# Antibody Fv variants against Cas2

The target was the CRISPR-associated endonuclease Cas2 from Burkholderiales.

Target sequence: MALYFLSYDVRKANNYEELYSELEKFKAVNVLESVWSFERNHTTAAELREHFKRFVKPNDGMLVIKATEWASQSLDGKPPTPASWA

Starting Fv (heavy chain H: and light chain L:, each numbered sequentially; target residues carry no prefix): VH: QVQLQESGPGLVKPSETLSLTCTVSGGSLRGAYLSWIRQPPGKGLEWIGYIFNRGNTNYNPSLKSRVTISVDTAKNQFSLNLNSVTAADTAVYYCARVSNSYGDSSSRWVREAVWGQGTPVTVSS VL: DIVMTQSPLSLPVTPGEPASMSCRSSQSDDDPYLSELLDWYLQKPGQSPQLLIYLVSDRASGVSDRFSGSGSGTNFTLKISRVEAEDVGVYYCMQKYKGTYTFGPGTKVDIK

The predicted pose of the binder on its target:
């Protein structure tokens, strides 16, 4: 399992309920208002960005990061810690 | 340990606004779906709507024109306003908090759902 | 809008025996927004609903392993391997689809 963060940037008023539903299928956690985190095997940040872009508008910003470390203050939700990091 | 409690009037006159408040204790409003659900007497559950992430709302399409859900972070509460009520709005009203998280000592994603005890509301002249 | 149906609407059971119930979504099998966000709730007599199963097959905390969920597409099943008296109540499925939550009509489980 690798740890990913997905962040998006709202460029105009859009309905993101389809994005939220897809993230829920990925067992994602809402870390900060526009930041989500999940674990996934056998993929890349580029493949994940390609997958998730279908749930936002072309003008919306999107960033997918494969993480090796994280630190935080005052999260809305805690990211998972992959078992492989132990 | 998270507990929810509905409060508000049990009797509302037709055409008026039904206003209910849900007080959350032992948990944060952040990162959770804060929902209202109702159950007419002897009938099934009907989802009214939710508020998520400080302002993202979704409402049941059949109620959308009459419903507002809002949050009061200072009081750790969220509220339902249902305008222009009729006898068809007579029901038990539930609030619920749904969170999806990895617990402190768990690598497993879990859904937790906590419901209030429900508050009966009658719409009658 | 989607419609959820549940079968049977009434399910008389005998303690110690298995029980099974189903839930079906009205959305098309080839719908590009088909959602497997399907949860099961139990409402015991006089109580608020409680979450049993989420994401089709995952048991909520404290839920007995006698309960199992399965299904895909538009068809979902909840099974109880050995019914106990405490399992009496109304079982609701609920699907999230494009941000809207829809409950089924419920399956009422009673002891024969």
């Amino acid at each position: 399992m690798a740890l990913y963060f997905l962040s998006y940037d709202v460029r105009k008023a859009n309905n993101y309920e389809e994005l939220y539903s897809e993230l829920e299928k990925f067992k994602a956690v809402n870390v900060l208002e526009s930041v989500w985190s999940f674990e996934r095997n056998h993929t890349t940040a580029a493949e994940l960005r390609e997958h998730f872009k279908r749930f936002v508008k072309p003008n919306d910003g999107m960033l997918v990061i494969k993480a090796t470390e994280w630190a935080s203050q005052s999260l809305d939700g805690k990211p998972p810690t992959p078992a492989s990091w132990a | 340990q998270v507990q929810l409690q509905e409060s508000g009037p049990g009797l509302v006159k037709p055409s008026e606004t039904l206003s209910l408040t849900c007080t959350v204790s032992g948990g944060s409003l952040r990162g959770a779906y804060l929902s209202w659900i109702r159950q007419p007497p002897g009938k099934g559950l009907e989802w009214i709507g939710y508020i998520f992430n400080r302002g993202n709302t979704n409402y049941n399409p059949s109620l959308k024109s009459r419903v507002t859900i809002s949050v009061d972070t200072a009081k750790n509460q969220f509220s339902l306003n249902l305008n222009s009520v009729t006898a068809a709005d007579t029901a038990v009203y539930y609030c619920a908090r749904v969170s999806n998280s990895y617990g402190d000592s768990s690598s497993r994603w879990v859904r937790e759902a906590v419901w209030g005890q429900g508050t009966p509301v009658t719409v009658s002249s | 809008d989607i419609v959820m149906t549940q079968s049977p609407l009434s399910l008389p059971v005998t303690p110690g025996e298995p029980a099974s119930m189903s839930c079906r979504s009205s959305q098309s099998d080839d719908d590009p927004y088909l959602s497997e966000l399907l949860d099961w709730y139990l409402q015991k007599p006089g109580q608020s609903p409680q979450l049993l199963i989420y994401l089709v097959s995952d048991r909520a905390s404290g839920v007995s392993d006698r309960f199992s969920g399965s299904g895909s597409g538009t068809n979902f099943t909840l099974k109880i391997s050995r019914v106990e008296a405490e399992d009496v109540g109304v079982y609701y499925c609920m699907q999230k689809y494009k941000g809207t939550y829809t409950f089924g009509p419920g399956t009422k489980v009673d002891i024969k």

All structures were predicted, and the outcomes were computed from their interfaces rather than measured.

Mutant 1 had isoleucine in place of H:Tyr102, lysine of L:Leu37, serine of L:Lys96 and asparagine of L:Lys98. The tyrosine had hydrogen-bonded to the Lys27 backbone and packed against Val29 and Pro80. The leucine had covered Ser21, Glu24 and Lys25, L:Lys96 had paired with Glu24, and L:Lys98 had grazed Glu17 and Glu18. It came out far behind the starting design in the prediction. No reliable pose emerged, so no single change could be blamed.

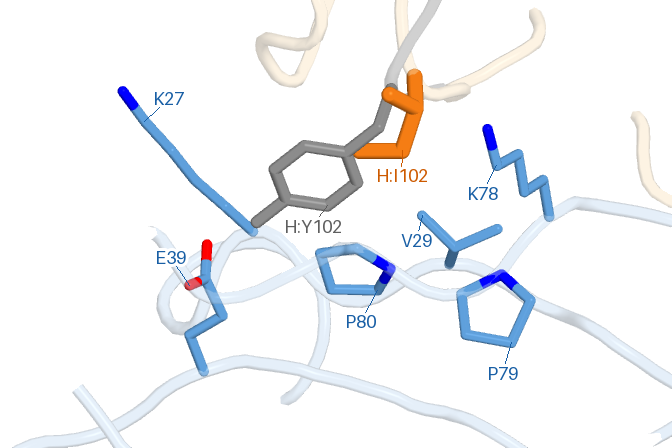
Isoleucine in place of H:Tyr102 near Lys27, Val29 and Pro80, with the old side chain gray, the new orange and target residues blue. Dashes in these pictures mark polar contacts in a single prediction; the text goes by what most predictions agree on, which may be fewer bonds.

Mutant 2 had alanine in place of H:Gly31, which had grazed Asn30 and Asp76 from CDR-H1. It came out ahead in the prediction and became the running best. Alanine packed against both residues, its methyl group probably filling a small gap.

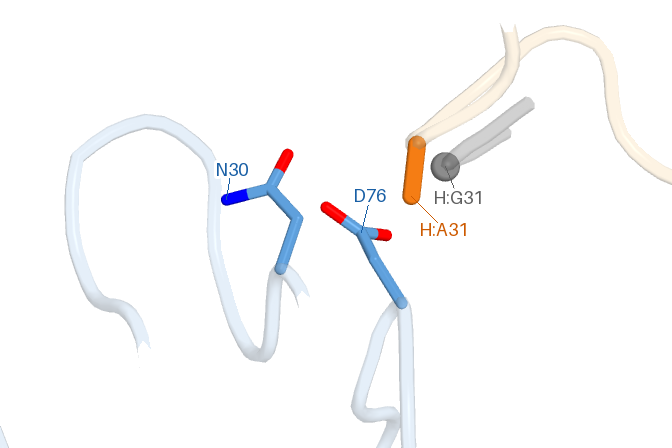
Alanine in place of H:Gly31, with Asn30 and Asp76.

Mutant 3 carried glycine in place of H:Ser107, glutamate of H:Arg108, tyrosine of H:Trp109 and alanine of L:Ser35. The tryptophan had packed against Glu24 and Lys27 and hydrogen-bonded to the Lys27 and Ala28 backbone; the others had made little or no contact. The prediction placed it level with the running best, which was retained. Tyrosine kept only the Lys27 packing, while H:Asp104 gained a salt bridge to Lys78, possibly offsetting the losses.

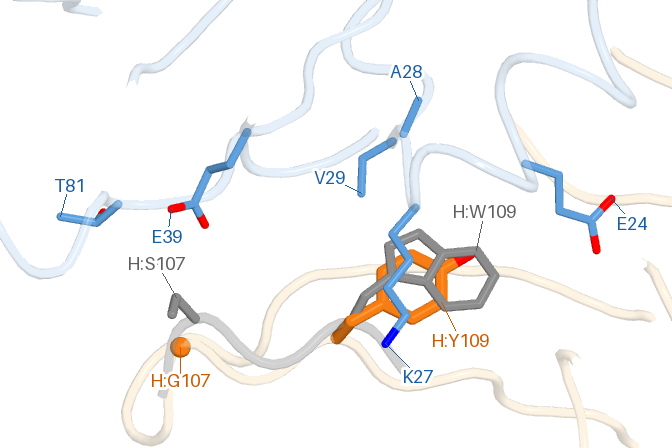
Tyrosine in place of H:Trp109 and glycine of H:Ser107, with Glu24, Lys27 and Thr81.

Mutant 4 put isoleucine in place of H:Phe52, which had packed against Tyr20 and Trp36, and serine in place of H:Asn53, which had hydrogen-bonded to Asn30. This pair fell behind in the prediction. Isoleucine touched only Tyr20, and serine lost the Asn30 bond. Both CDR-H2 replacements probably lacked the necessary reach.

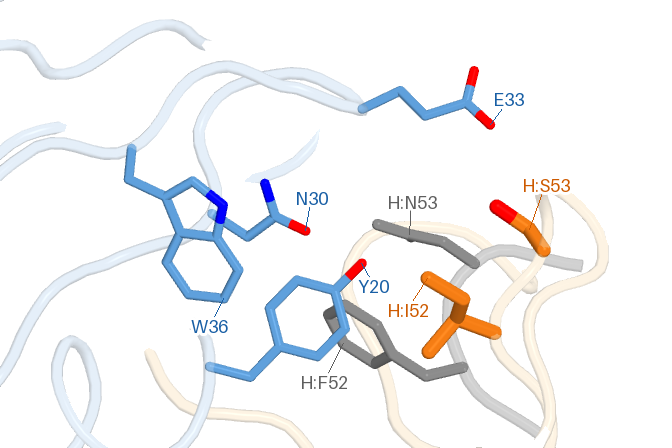
Isoleucine in place of H:Phe52 and serine of H:Asn53, with Tyr20, Asn30 and Trp36.

Mutant 5 had tryptophan in place of H:Tyr33, asparagine of H:Ser107, glutamate of H:Arg108 and arginine of L:Tyr101. H:Tyr33 had brushed Tyr20, and H:Ser107 had brushed Glu39 and Thr81; the other two had lacked steady contacts. The set came out ahead in the prediction and was carried forward. Tryptophan packed against Tyr20 and Trp36, asparagine hydrogen-bonded to the Thr81 backbone, and arginine formed a salt bridge with Glu17. Any of these could have contributed, whereas the glutamate made no steady contact.

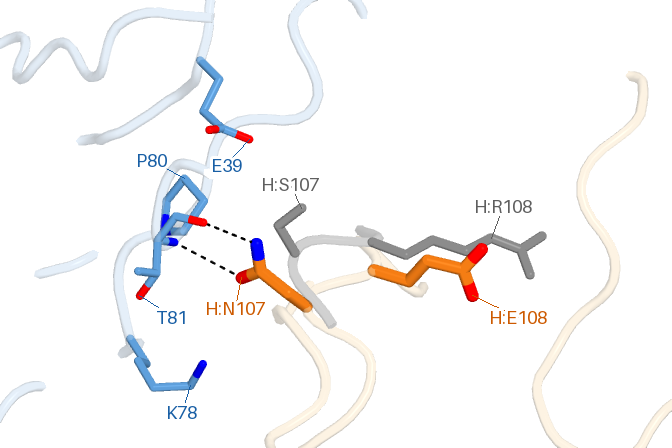
Asparagine in place of H:Ser107 and glutamate of H:Arg108, with Glu39 and Thr81.

Mutant 6 had glycine in place of H:Asp104, which had grazed Lys78, and histidine in place of H:Arg111, which had paired with Glu24. The predicted result was about even, and the running best stood. Glycine made no steady contact and histidine only skimmed Glu24, suggesting that this salt bridge was dispensable here, perhaps because L:Lys96 supplied another.

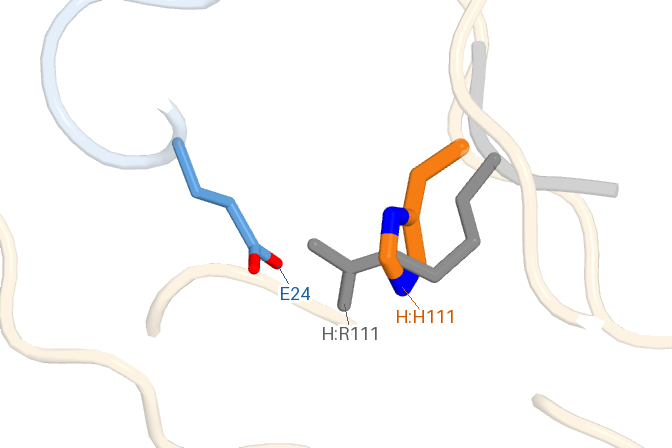
Histidine in place of H:Arg111, with Glu24.

Mutant 7 combined serine in place of H:Gly103, phenylalanine of H:Trp109, arginine of L:Asp31 and serine of L:Lys96. The glycine had grazed Lys78, the tryptophan had contacted Glu24, Lys27 and Ala28, the aspartate had lacked a steady partner, and the lysine had paired with Glu24. In the prediction it moved ahead, becoming the running best. Phenylalanine packed against Lys27 and Val29, and H:Ser101 and H:Tyr102 gained hydrogen bonds to the Lys78 backbone. Arginine paired with Glu22, although close to the like-charged Lys25 and Arg54. Together these gains apparently outweighed the lost L:Lys96 salt bridge.

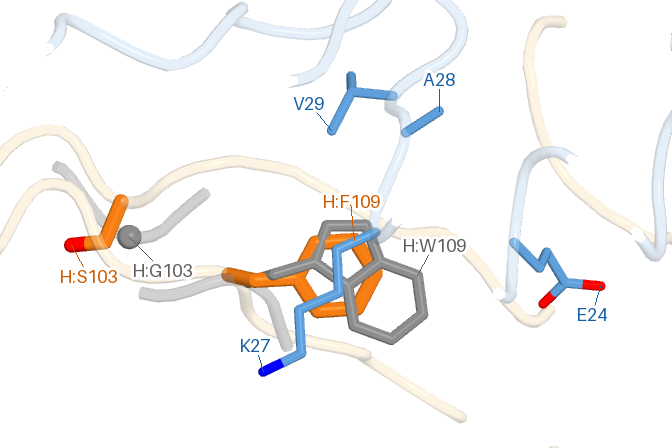
Phenylalanine in place of H:Trp109 and serine of H:Gly103, with Glu24, Lys27 and Val29.

Mutant 8 had leucine in place of H:Ala31, which had rested against Asn30 and Asp76, and isoleucine in place of H:Phe109, which had covered Lys27 and Val29. It finished far behind in the prediction, with no dependable pose. Leucine may have overfilled a small space, or the branched isoleucine may have substituted poorly for a flat ring.

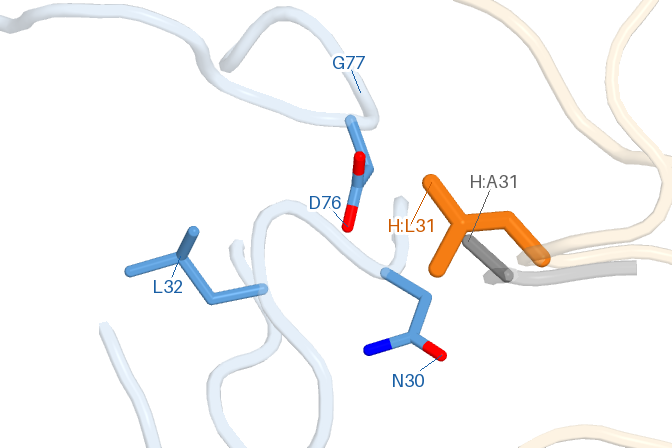
Leucine in place of H:Ala31, with Asn30 and Asp76.

Mutant 9 placed glutamine in place of H:Asn58, which had packed against Glu17, and glutamate in place of H:Tyr102. That tyrosine had covered Val29, Pro79 and Pro80 and bonded to the Lys27 and Lys78 backbone. The prediction put it far behind. Glutamine kept the Glu17 contact, but glutamate shifted toward Thr81 and lost Val29 and both original bonds. Neighbouring CDR-H3 contacts also disappeared, so the tyrosine probably anchored the loop.

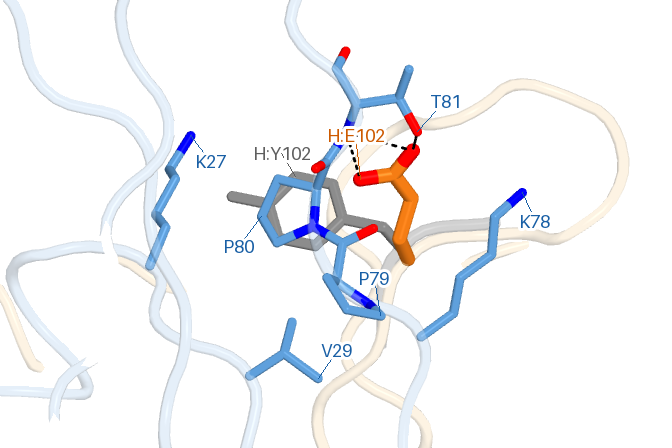
Glutamate in place of H:Tyr102, with Lys27, Val29, Pro80 and Thr81.

Mutant 10 had only lysine in place of L:Leu37, which had packed against Ser21, Glu24 and Lys25. It came out behind in the prediction. Lysine gained a hydrogen bond to Ser21 and a salt bridge to Glu24, but heavy-chain contacts with Glu33 and Val29 were lost. Leucine's nonpolar bulk may have seated the Fv better against this helix.

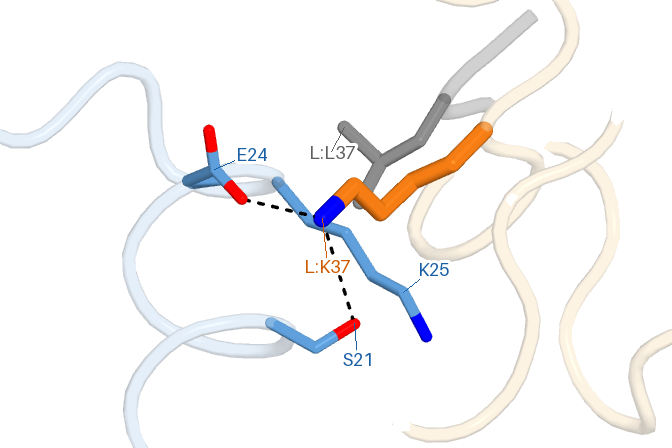
Lysine in place of L:Leu37, with Ser21, Glu24 and Lys25.

Mutant 11 had glycine in place of L:Tyr33, which had grazed Arg40, and alanine in place of L:Ser35, which had grazed Lys25 and Lys27. It pulled ahead in the prediction and became the running best. The glycine backbone hydrogen-bonded to Arg40, alanine packed against both lysines, and the backbones of L:Ala35 and L:Asp29 bonded to Lys25. Because the alanine had brought no net gain within mutant 3, glycine may have been what let CDR-L1 settle closer.

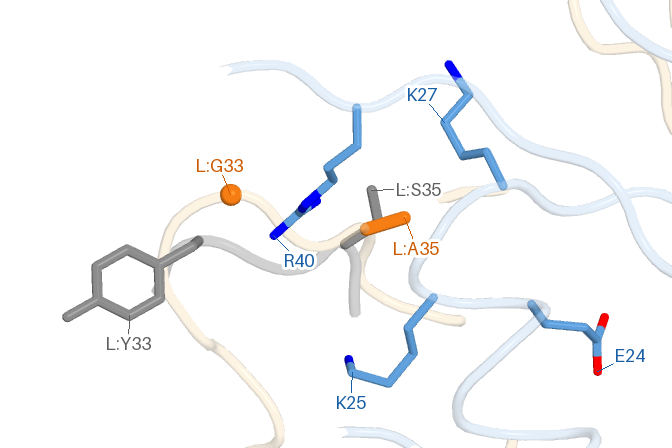
Alanine in place of L:Ser35 and glycine of L:Tyr33, with Lys25, Lys27 and Arg40.

Mutant 12 carried valine in place of H:Trp33, isoleucine of H:Tyr102, asparagine of L:Arg31 and glutamate of L:Leu34. These had contacted, respectively, Glu24 and Trp36, the patch around Val29, Glu22, and Lys25 and Phe26. It trailed far behind in the prediction. Valine lost steady contact, isoleucine kept only Val29 and Pro80, and the Glu22 salt bridge vanished. Glutamate paired with Arg40, which apparently could not offset these losses.

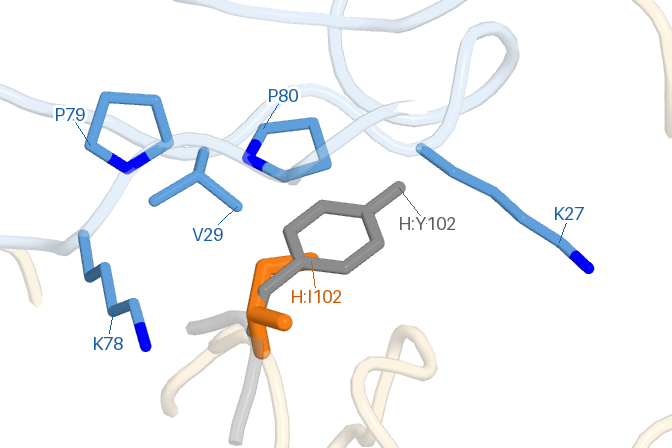
Isoleucine in place of H:Tyr102, with Lys27, Val29, Lys78 and Pro80.

Mutant 13 had aspartate in place of H:Asn56, which had hydrogen-bonded to Tyr20, and glutamate in place of L:Gly99, which had brushed Glu17 and Ser21. The prediction left it far behind. Aspartate kept the bond and glutamate still brushed Glu17, so direct contacts explained little. Added negative charge near a glutamate-rich helix was a plausible cause.

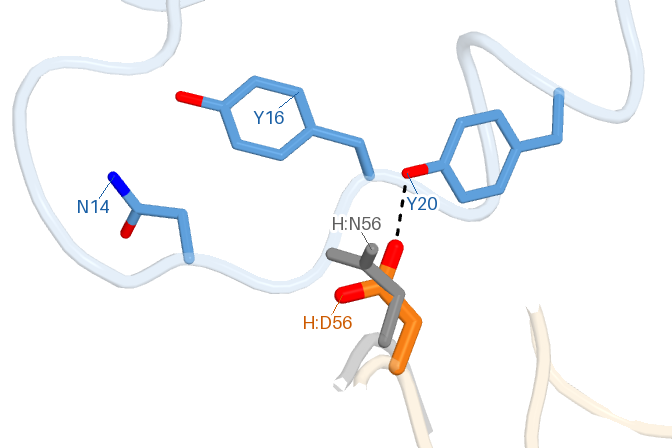
Aspartate in place of H:Asn56, with Asn14, Tyr16 and Tyr20.

Mutant 14 combined tyrosine in place of H:Asp104, serine of H:Arg111, valine of L:Gly33 and serine of L:Gly99. These had, in order, packed against Lys78, paired with Glu24, bonded to Arg40 and brushed Glu17 and Ser21. It came out far behind in the prediction. Despite closer contacts from L:Ser99, the Glu24 pairing, the Arg40 bond and several CDR-L1 contacts with Lys25 were lost. Valine may have disturbed a loop shape that glycine allowed.

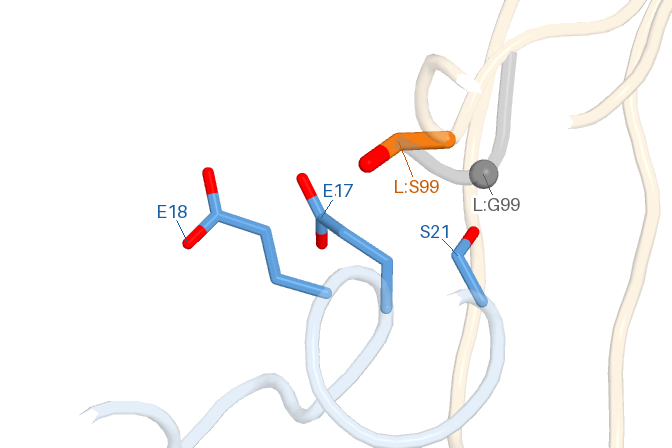
Serine in place of L:Gly99, with Glu17, Glu18 and Ser21.

Mutant 15 had alanine in place of L:Leu37, which had covered Glu24 and Lys25, and tyrosine in place of L:Arg101, by then paired with Glu24. This pair also landed far behind in the prediction. Alanine reached only Lys25, tyrosine reduced the salt bridge to a hydrogen bond, and CDR-L1 lost backbone bonds to Lys25. Both changes probably loosened the hold on the helix.

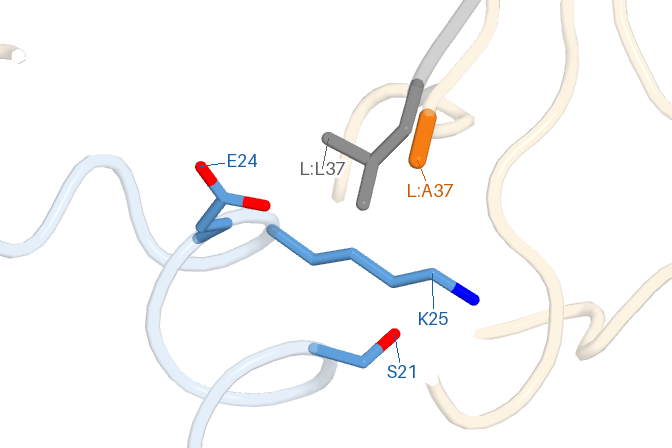
Alanine in place of L:Leu37, with Ser21, Glu24 and Lys25.

Mutant 16 had valine in place of both H:Asn56 and H:Phe109, leucine of H:Asn107 and asparagine of L:Leu37. H:Asn56 and H:Asn107 had bonded to Tyr20 and the Thr81 backbone, the phenylalanine had covered Lys27 and Val29, and the leucine Glu24 and Lys25. In the prediction it fell far behind. H:Leu107 packed widely and L:Asn37 bonded to Ser21, but both original hydrogen bonds disappeared, as did that from H:Tyr102 to Lys27. Extra packing apparently did not replace them.

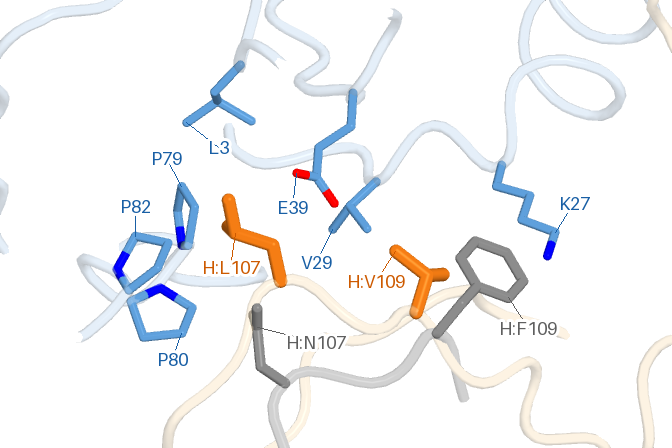
Leucine in place of H:Asn107 and valine of H:Phe109, with Lys27, Val29, Pro79 and Pro80.

The overall best was mutant 11, which retained the changes from mutants 2, 5 and 7. It came out far ahead of the starting design in the prediction, with a confidently modelled interface.

Final Fv: VH: QVQLQESGPGLVKPSETLSLTCTVSGGSLRAAWLSWIRQPPGKGLEWIGYIFNRGNTNYNPSLKSRVTISVDTAKNQFSLNLNSVTAADTAVYYCARVSNSYSDSSNEFVREAVWGQGTPVTVSS VL: DIVMTQSPLSLPVTPGEPASMSCRSSQSDDRPGLAELLDWYLQKPGQSPQLLIYLVSDRASGVSDRFSGSGSGTNFTLKISRVEAEDVGVYYCMQSYKGTRTFGPGTKVDIK

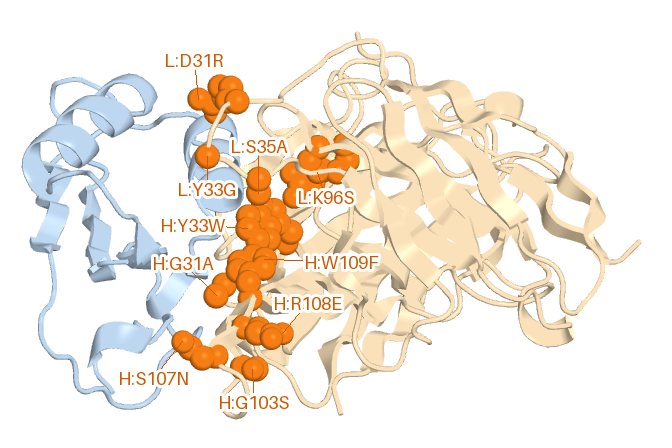
The final complex, with the target pale blue, the binder pale orange and the changed side chains as orange spheres.

The predictions favored aromatic residues on two target patches: H:Trp33 and H:Phe52 around Trp36, and H:Tyr102 with an aromatic H:109 around Lys27 and Val29. They favored leucine at L:37 against Glu24 and Lys25, and small residues for close approach, namely H:Ala31, L:Gly33 and L:Ala35. Asparagines at H:53, H:56 and H:107 supplied hydrogen bonds, while arginines at L:31, L:101 and H:111 met Glu22 and Glu24. The predictions disfavored replacing the aromatic anchors with aliphatic or acidic residues, putting a polar or smaller residue at L:37, and adding acidic groups near Glu17 and Tyr20. Only alanine at H:31 and lysine at L:37 were tested alone, so the other preferences were inferred from combined changes.